Designing a minibinder against a DUF7674 domain-containing protein

The target is a DUF7674 domain-containing protein from Pseudomonadota.

Target sequence: MMGREELLGALVAASGGVQAAYEEILDAWGSEEPPVTTLLAALGYRIAEDFDSTDVDANRRLFSLIEQAMESGDNGLRTVVATGLIEALAVRAVQTEGLWKRMAPLLGPRSLYHAEAWLSE

Starting binder sequence: SERLLKRAQKFLNTTKKFYGNSTSKETQRAIKIIEEKFAEIKKRVENGDDEGLAEEVEAFVNLAPDAV

Predicted starting complex, target first:
């Protein structure tokens, strides 16, 4: 079962843009640990922002990791990934014409269901 | 109390950064609610009302747009 630290490490390792977003949010919060939902929102926003400039295999791995987290038996992890990462990703994706349409096919079924439900609100 | 206000402010700033340009009415309503909660925290800090404030700030910084 995937835990929060394993997910964060894998996301950072998959993309230099994700690593940069991770470092940026830590810097913005100084010596204080950011809330996990805020941290995951920063990563989700950056994944969408960088989608078209990120290698396709890196994108596939990022979305596979996100879906693995959504498949977790850990309700806390699923909740923060859904409400932090996926929602921020969806917000960013719809801000660029055509991006959501290009991105959505790469999302796994649990991730896609949450994003679509949230966007239709 | 100054530390708690700074923590709440950081949360508001990052929430607006990641969600503030959303065209979703639901998201904008959630941001408004978060702004209102921040204003309440700020008033408590300004009035020296520290009872339960640390717990309130921690609950506040763990909010997400769909949870408000």
């Amino acid at each position: 079962m995937m835990g929060r630290e394993e997910l964060l490490g894998a996301l950072v390792a998959a993309s230099g843009g994700v690593q940069a977003a991770y470092e940026e949010i830590l810097d913005a919060w100084g010596s204080e640990e950011p809330p996990v939902t805020t941290l995951l929102a920063a990563l989700g926003y950056r994944i969408a922002e960088d989608f078209d400039s990120t290698d396709v295999d890196a994108n596939r791995r990022l979305f596979s990791l996100i879906e693995q987290a959504m498949e977790s038996g850990d309700n806390g992890l699923r909740t923060v990934v859904a409400t932090g990462l996926i929602e921020a990703l969806a917000v960013r994706a719809v801000q660029t014409e055509g991006l959501w349409k290009r991105m959505a096919p790469l999302l796994g079924p649990r991730s896609l269901y949450h994003a679509e439900a949230w966007l239709s609100e | 109390s100054e530390r708690l206000l700074k923590r709440a402010q950081k949360f508001l700033n990052t929430t607006k950064k990641f969600y503030g340009n959303s065209t979703s009415k639901e998201t904008q309503r959630a941001i408004k609610i978060i702004e209102e909660k921040f204003a309440e925290i700020k008033k408590r800090v300004e009035n020296g009302d520290d009872e339960g404030l640390a717990e309130e700030v921690e609950a506040f910084v763990n909010l997400a747009p769909d949870a408000v």

All structures here are computed models, and the effects on binding are predictions that have not been tested by experiment.

1. What does K10Y, in the binder's first helix, do to the starting design? Result: The variant comes out far behind in the prediction. In the starting design, our first baseline, Lys10 lies against the target's Trp29 and hydrogen-bonds to its backbone. With tyrosine, the model finds no reliable placement for the binder. Losing the hydrogen bond may matter in this design, though there are no dependable new contacts to compare.

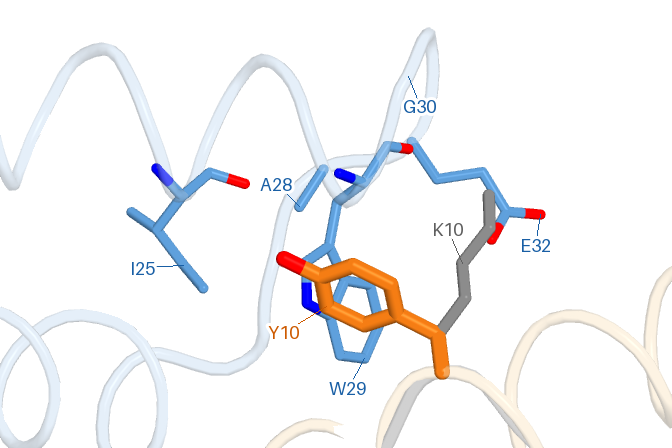
K10Y, with the variant laid onto the baseline's pose, showing the old side chain in gray, the new one in orange and target residues including Ala28, Trp29 and Glu32 in blue. In every panel, a dashed line is a polar contact in that particular model; the discussion ignores those that don't recur across predictions.

2. How does a larger aromatic ring fare farther along that helix, with F18W? Result: It is predicted to bind worse. The binder's Phe18 sits among the target's Ile25, Ala41, Ala42 and Tyr45, a largely hydrophobic patch of helical surface. The tryptophan variant has no convincing docked arrangement, perhaps because its double ring is too bulky for this spot.

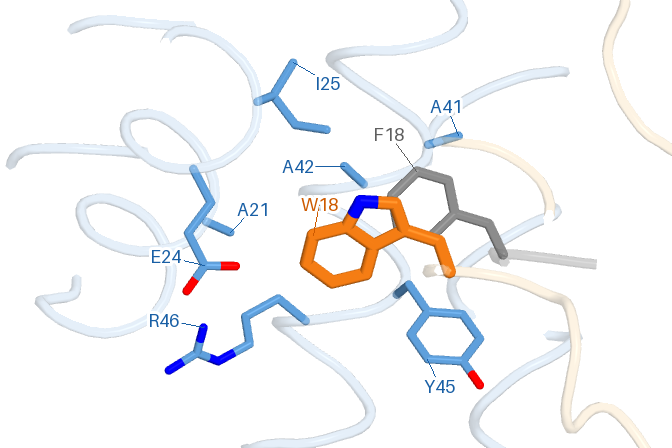
F18W beside target residues Ile25, Ala41, Ala42 and Tyr45.

3. What if position 10 takes a branched hydrocarbon side chain, with K10I? Result: The prediction puts this variant behind the baseline. Isoleucine's side chain cannot make lysine's hydrogen bond to the backbone of the target's Trp29. That is only a possible cause, since the binder's position is now uncertain.

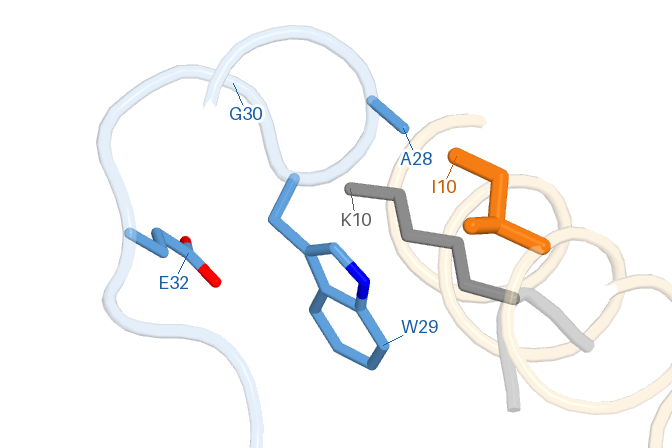
K10I near target residues Ala28, Trp29, Gly30 and Glu32.

4. What comes of S24L, in the loop after the binder's first helix? Result: It comes out far ahead in the prediction and becomes the baseline. Ser24 only grazes the target's Glu121, whereas Leu24 lightly brushes Val91, Trp118 and Leu119, nonpolar neighbors that plausibly suit leucine. Elsewhere, the binder's Thr14 gains a hydrogen bond to target Trp29, and its Glu26 settles against Trp118. The binder's Phe18 leaves target Ile25, and its Tyr19 loses contact with Gly84 and Glu87. With leucine touching so lightly, part of the gain may come from this wider adjustment.

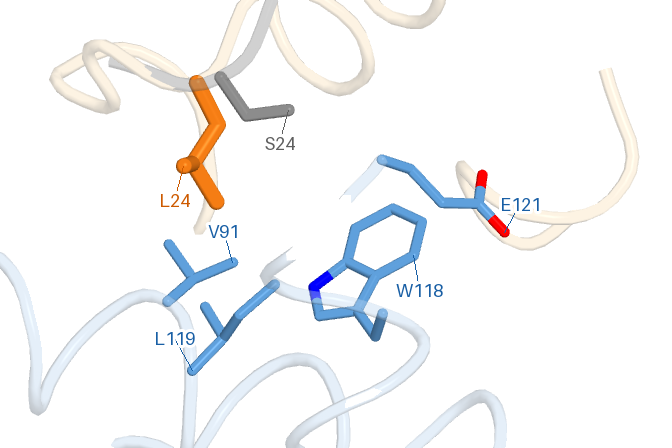
S24L with target residues Val91, Trp118, Leu119 and Glu121.

5. How does the loop near the binder's C-terminus respond to A64P? Result: Predicted binding is much worse. Proline touches the target's Thr83 just as alanine does, so the local contact does not explain the drop. Among several distant changes, the binder's Arg3 loses its salt bridge to target Glu32, and its Phe18 trades Ala41 for Ile25. Proline restricts the backbone and may alter how the whole binder sits.

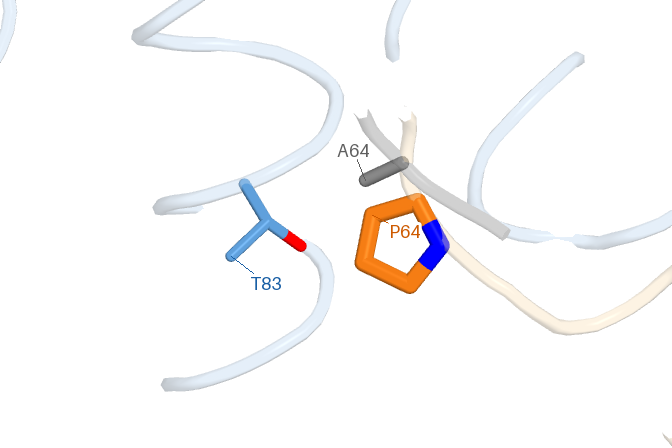
A64P next to the target's Thr83.

6. What happens when Y19G removes a side chain from the first helix? Result: The variant falls far behind in the prediction. The binder's Tyr19 covers Ala88 and Val91 on a target helix, and with glycine no trustworthy complex emerges. Glycine offers nothing to cover that surface and tends to destabilize helices, either of which could contribute.

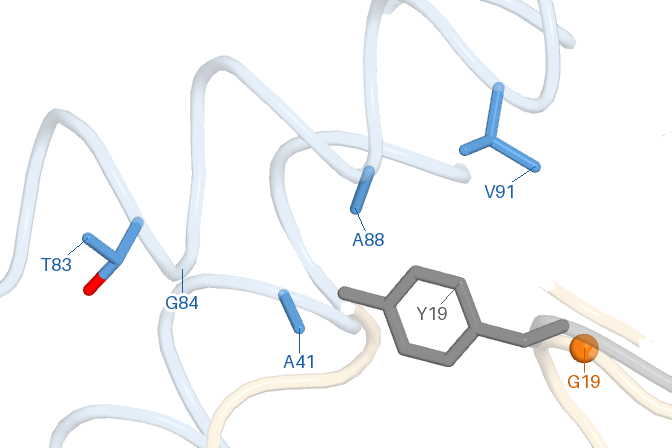
Y19G with target residues Ala41, Gly84, Ala88 and Val91.

7. What is the effect of R7K, which exchanges one positive residue for another in the first helix? Result: This variant is predicted to bind far worse. The binder's Arg7 rests against the target's Trp29 and Glu32, forms a salt bridge with Glu32 and hydrogen-bonds to the backbone of Glu33. Lysine keeps the packing but neither polar interaction, and the hydrogen bond from binder Thr14 to Trp29 also goes. Arginine's broad guanidinium group seems to engage this target loop in a way that charge alone cannot.

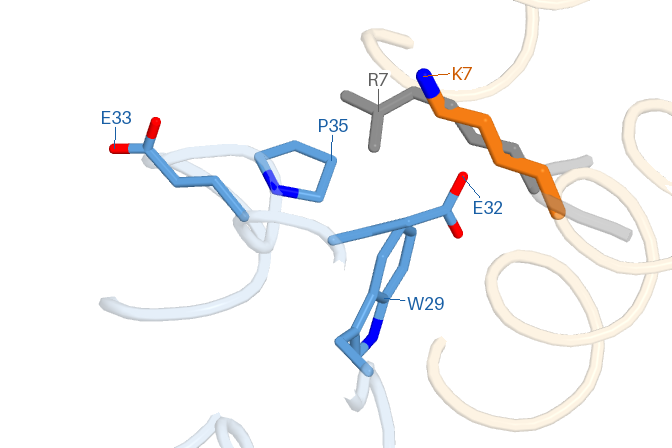
R7K beside target residues Trp29, Glu32, Glu33 and Pro35.

8. How does K10F+P65N+D66L, spanning the first helix and the final loop, compare? Result: It lands far behind the baseline in the prediction. In the baseline, binder Lys10 holds target Trp29 and forms a salt bridge with Glu32, while Pro65 and Asp66 both lean on target Trp118. Leucine removes an acid that sits close to the target's Glu87 and Glu121, yet the variant cannot be placed with confidence. The loss cannot be assigned to any one mutation.

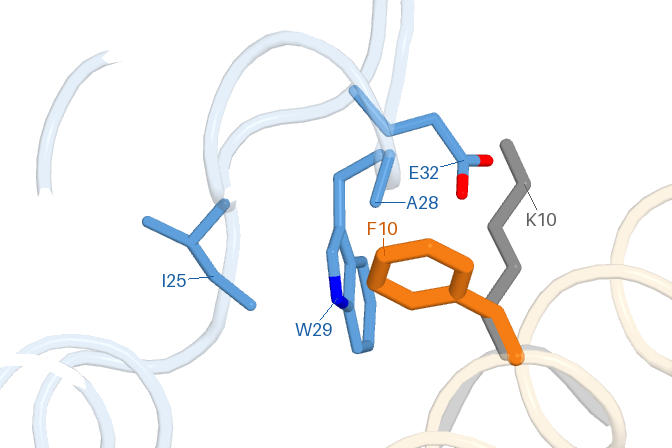
K10F, with the variant laid onto the baseline's pose, near target residues Ile25, Ala28, Trp29 and Glu32.

9. What does a bigger ring do at position 19, with Y19W? Result: The model predicts much worse binding. Where the binder's Tyr19 meets target Ala88 and Val91, tryptophan instead contacts Ala41, Ala42 and Tyr45, the patch used by binder Phe18. Phe18 loses Ala41, and the binder's Arg3 and Arg7 lose polar links to the target's acidic loop. The larger ring appears to compete with its neighbor and shift the helix.

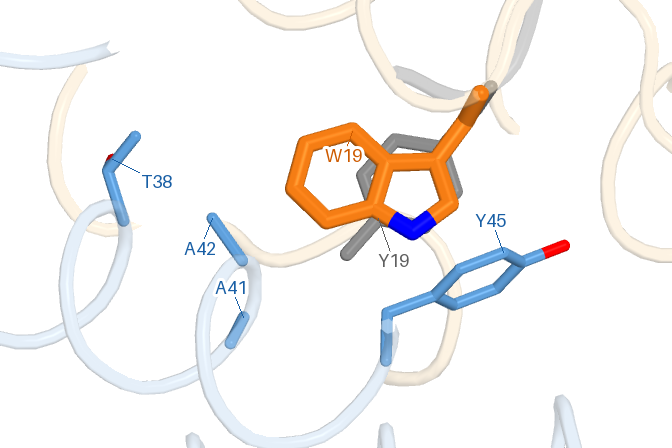
Y19W, with the old binder laid onto the new pose, beside target residues Thr38, Ala41, Ala42 and Tyr45.

10. Where does K10A+F11D+L24M leave the design? Result: It ends up far behind in the prediction. The binder's Lys10 and Phe11 both lie against target Trp29, while Leu24 skims the surface near Val91. No reliable binding mode remains after the mutations. Shortening one partner of Trp29 and making another acidic could strip away its cover, although the methionine may also play a part.

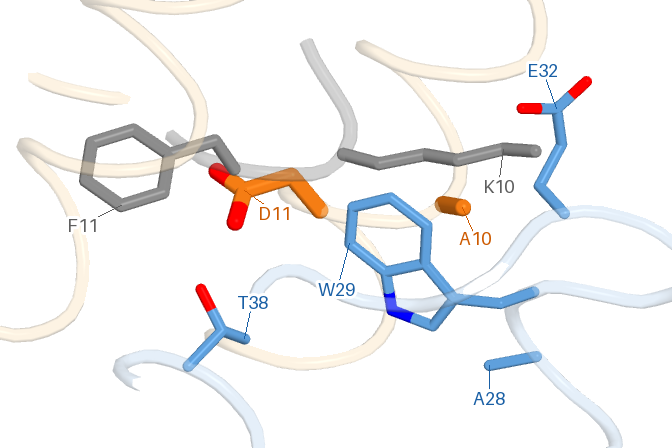
K10A+F11D with target residues Ala28, Trp29, Glu32 and Thr38.

11. What about E26K+N62Y+D66S, in the second helix, third helix and final loop? Result: The combination is predicted to bind better, and all three mutations enter the baseline. Previously, the binder's Glu26 sits near target Glu121, and its Asp66 near both Glu87 and Glu121. Now Lys26 lies against Trp118 and Glu121 and hydrogen-bonds to the Trp118 backbone, while Ser66 hydrogen-bonds to Glu87 and still touches Trp118. Binder Tyr62 rests on target Pro35, which asparagine hardly reaches, though binder Arg7 loses its bond to Glu33. Less charge repulsion and added packing are both plausible reasons, and the credit belongs to the set.

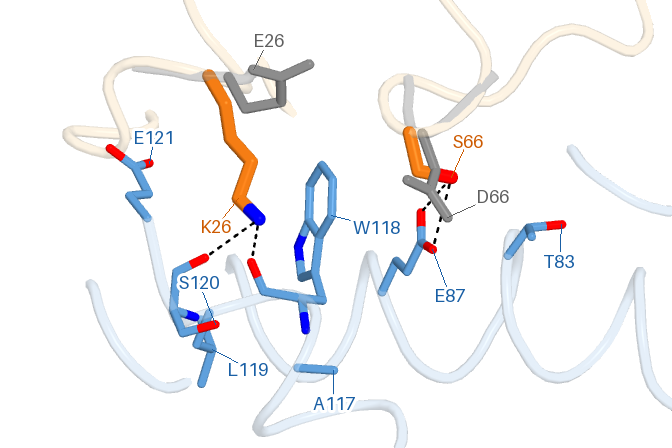
E26K+D66S among target residues Thr83, Glu87, Trp118 and Glu121.

12. What difference does an extra carbon make in the third helix, with V61L? Result: The variant comes out behind in the prediction. The binder's Val61 fits against Pro35 in a target loop, whereas leucine makes only glancing contact with Trp29, Pro35, Thr37 and Thr38. Binder Arg7 also comes away from Trp29. Compact valine probably lets the two surfaces meet more closely.

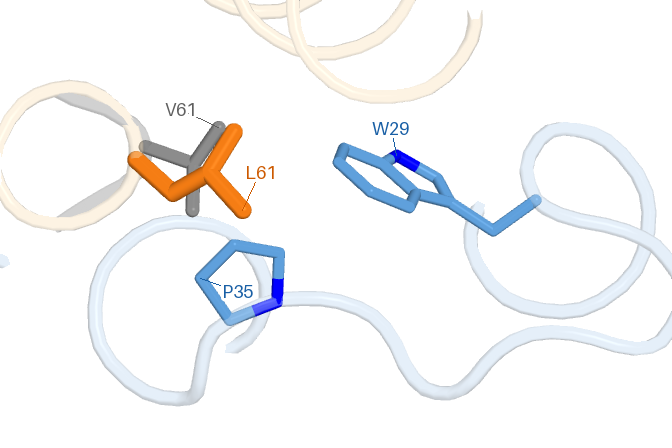
V61L near target residues Trp29 and Pro35.

13. How does position 18 handle an aliphatic side chain, with F18I? Result: This variant moves ahead in the prediction and is the new baseline. Isoleucine keeps phenylalanine's contacts with the target's Ala41, Ala42 and Tyr45. Meanwhile, binder Leu24 closes onto target Val91 and the backbone of Val61 hydrogen-bonds to target Thr38, although binder Thr14 leaves Ile25. Taken with F18W, this suggests that a smaller hydrophobic residue here lets the rest of the binder seat better.

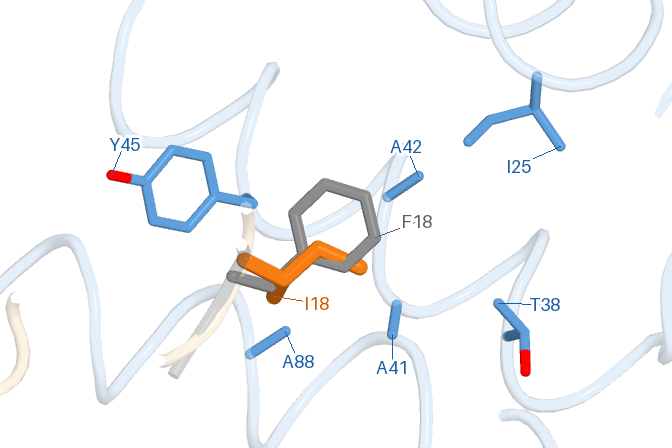
F18I with target residues Ile25, Thr38, Ala41, Ala42 and Tyr45.

14. What does K10Y do on the current baseline? Result: The two are about level in the prediction, so Lys10 stays. Tyrosine gives up the hydrogen bond to target Trp29 and the salt bridge to Glu32, but lies across Ala28, Trp29 and Glu32. The binder's Arg3 and Arg7 regain polar links to Glu32 and Glu33, which may compensate. The same mutation is very costly in variant 1, so the improved interface seems to depend less on this lysine.

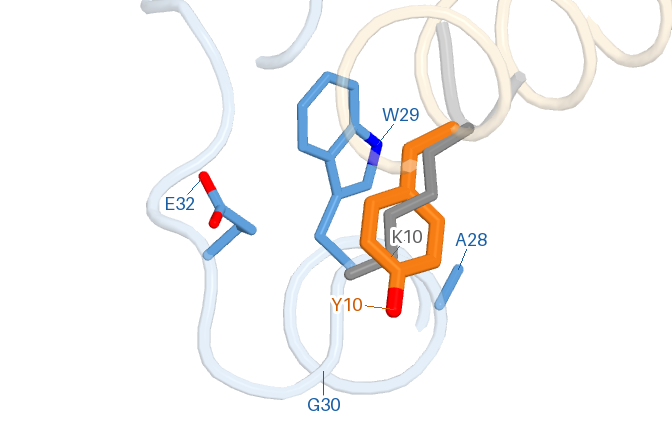
K10Y beside target residues Ala28, Trp29, Gly30 and Glu32.

15. What follows when T14E+V61E+A64M adds two acids and a methionine? Result: Binding is predicted to be far worse. At binder position 14, glutamate touches target Ile25 and Thr38 but lacks threonine's hydrogen bond to Trp29. Binder Glu61 keeps Pro35 while its backbone bond moves from Thr38 to Thr37, and Met64 meets Thr37 in place of Thr83. The binder's Lys10 loses both polar interactions, and its Phe11 leaves Trp29. Added negative charge may suit this acidic target poorly, but the individual effects are not separated.

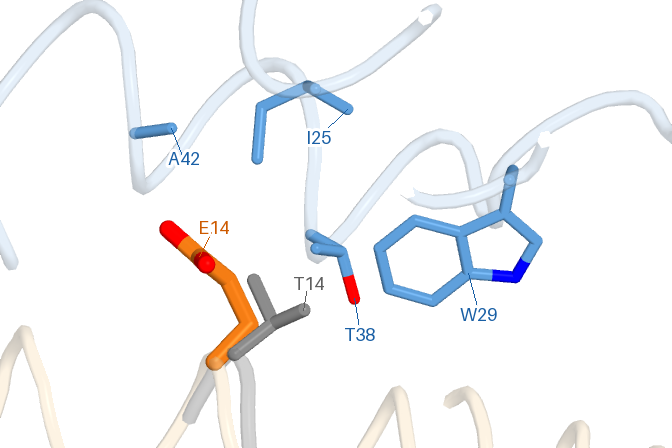
T14E among target residues Ile25, Trp29, Thr38 and Ala42.

16. How does a large ring fare in the final loop, with A64Y? Result: Predicted binding is essentially unchanged, and the baseline keeps Ala64. Tyrosine retains the contact with target Thr83 and adds Thr37, while binder Lys26 gains a hydrogen bond to the backbone of Glu121. There is apparently room for the ring, but the extra contacts bring no clear benefit.

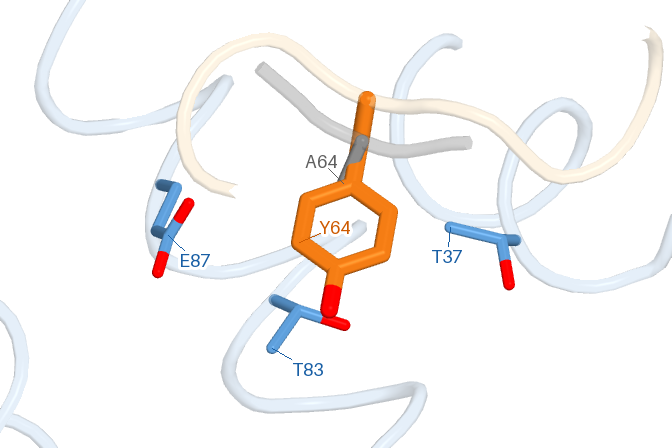
A64Y with target residues Thr37, Thr83 and Glu87.

17. What do the conservative swaps K10R+Y19F+V61L add up to? Result: Together they come out far behind in the prediction. Binder Arg10 reproduces lysine's contacts, and Phe19 keeps target Ala88 and Val91 while adding Ala41. Leu61 touches target Pro35 but loses the backbone bond to Thr38, and binder Arg7 comes off Trp29, as it does with V61L alone. That makes leucine a suspect, though the contacts do not fully explain so large a drop.

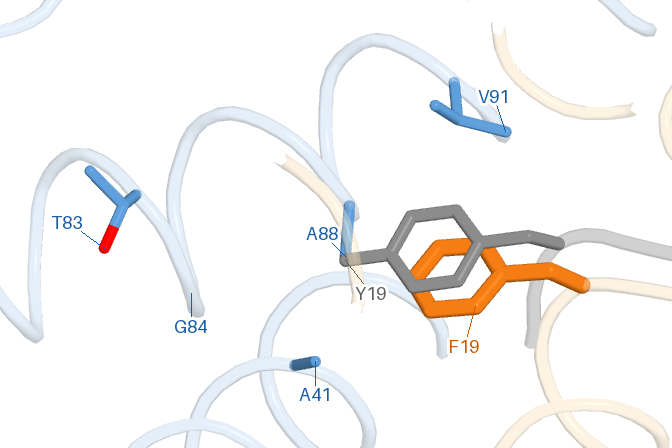
Y19F near target residues Ala41, Gly84, Ala88 and Val91.

18. What happens with R7Y+S22Y+L24F, which puts aromatic rings in the first helix and the loop after it? Result: The variant is predicted to bind much worse. Binder Tyr7 contacts target Trp29, Glu32 and Pro35 and hydrogen-bonds to the Glu33 backbone, but cannot form arginine's salt bridge. Tyr22 takes over target Val91 and Val94, formerly covered by Leu24, while Phe24 lies against Glu121. The binder's Arg3 and Lys26 gain salt bridges, and its Val61 loses the bond to Thr38. Removing Arg7, crowding the loop or both could be responsible.

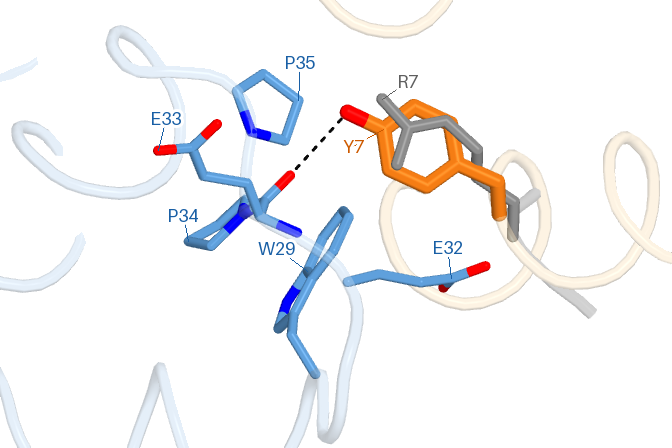
R7Y beside target residues Trp29, Glu32, Glu33, Pro34 and Pro35.

The best design overall is variant 13, which carries F18I+S24L+E26K+N62Y+D66S. Its interface is modeled with confidence, and it is predicted to bind far better than the starting design.

Final binder sequence: SERLLKRAQKFLNTTKKIYGNSTLKKTQRAIKIIEEKFAEIKKRVENGDDEGLAEEVEAFVYLAPSAV

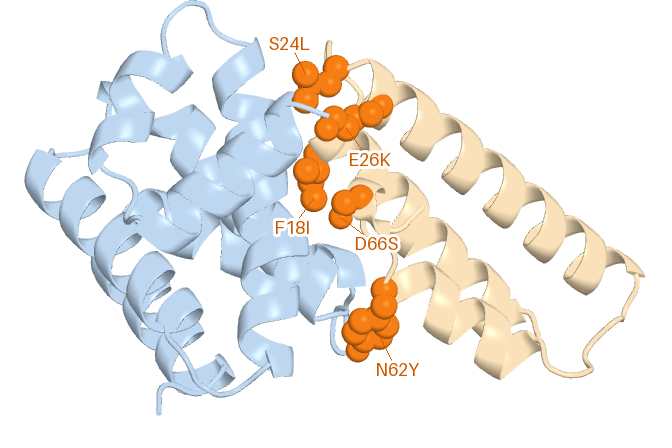
The whole final complex, with the target in pale blue, the binder in pale orange and the side chains that differ from the start as orange spheres.

Against this target, the predictions favor a first helix that surrounds the target's Trp29 and engages Glu32. The binder does this with arginine at 7, phenylalanine at 11 and a hydrogen-bonding threonine at 14. Lysine works at 10 throughout, while tyrosine is tolerated only in the improved design. Hydrophobic contacts extend the interface, with isoleucine at 18 on the target's Ala41, Ala42 and Tyr45, tyrosine at 19 on Ala88 and Val91, leucine at 24 on Val91 and Val94, and compact valine at 61 on Pro35. Near the target's Glu87, Trp118 and Glu121, the models prefer lysine at 26 and serine at 66 to acids, a preference seen only together with tyrosine at 62.

The predictions argue against lysine at binder position 7, tryptophan at 18 or 19, glycine at 19, leucine at 61 and proline at 64. Combinations that put acids at 11, 14 or 61 also fare poorly. Overall, they favor hydrophobic side chains sized to each patch, with positive or neutral polar groups facing the target's glutamates.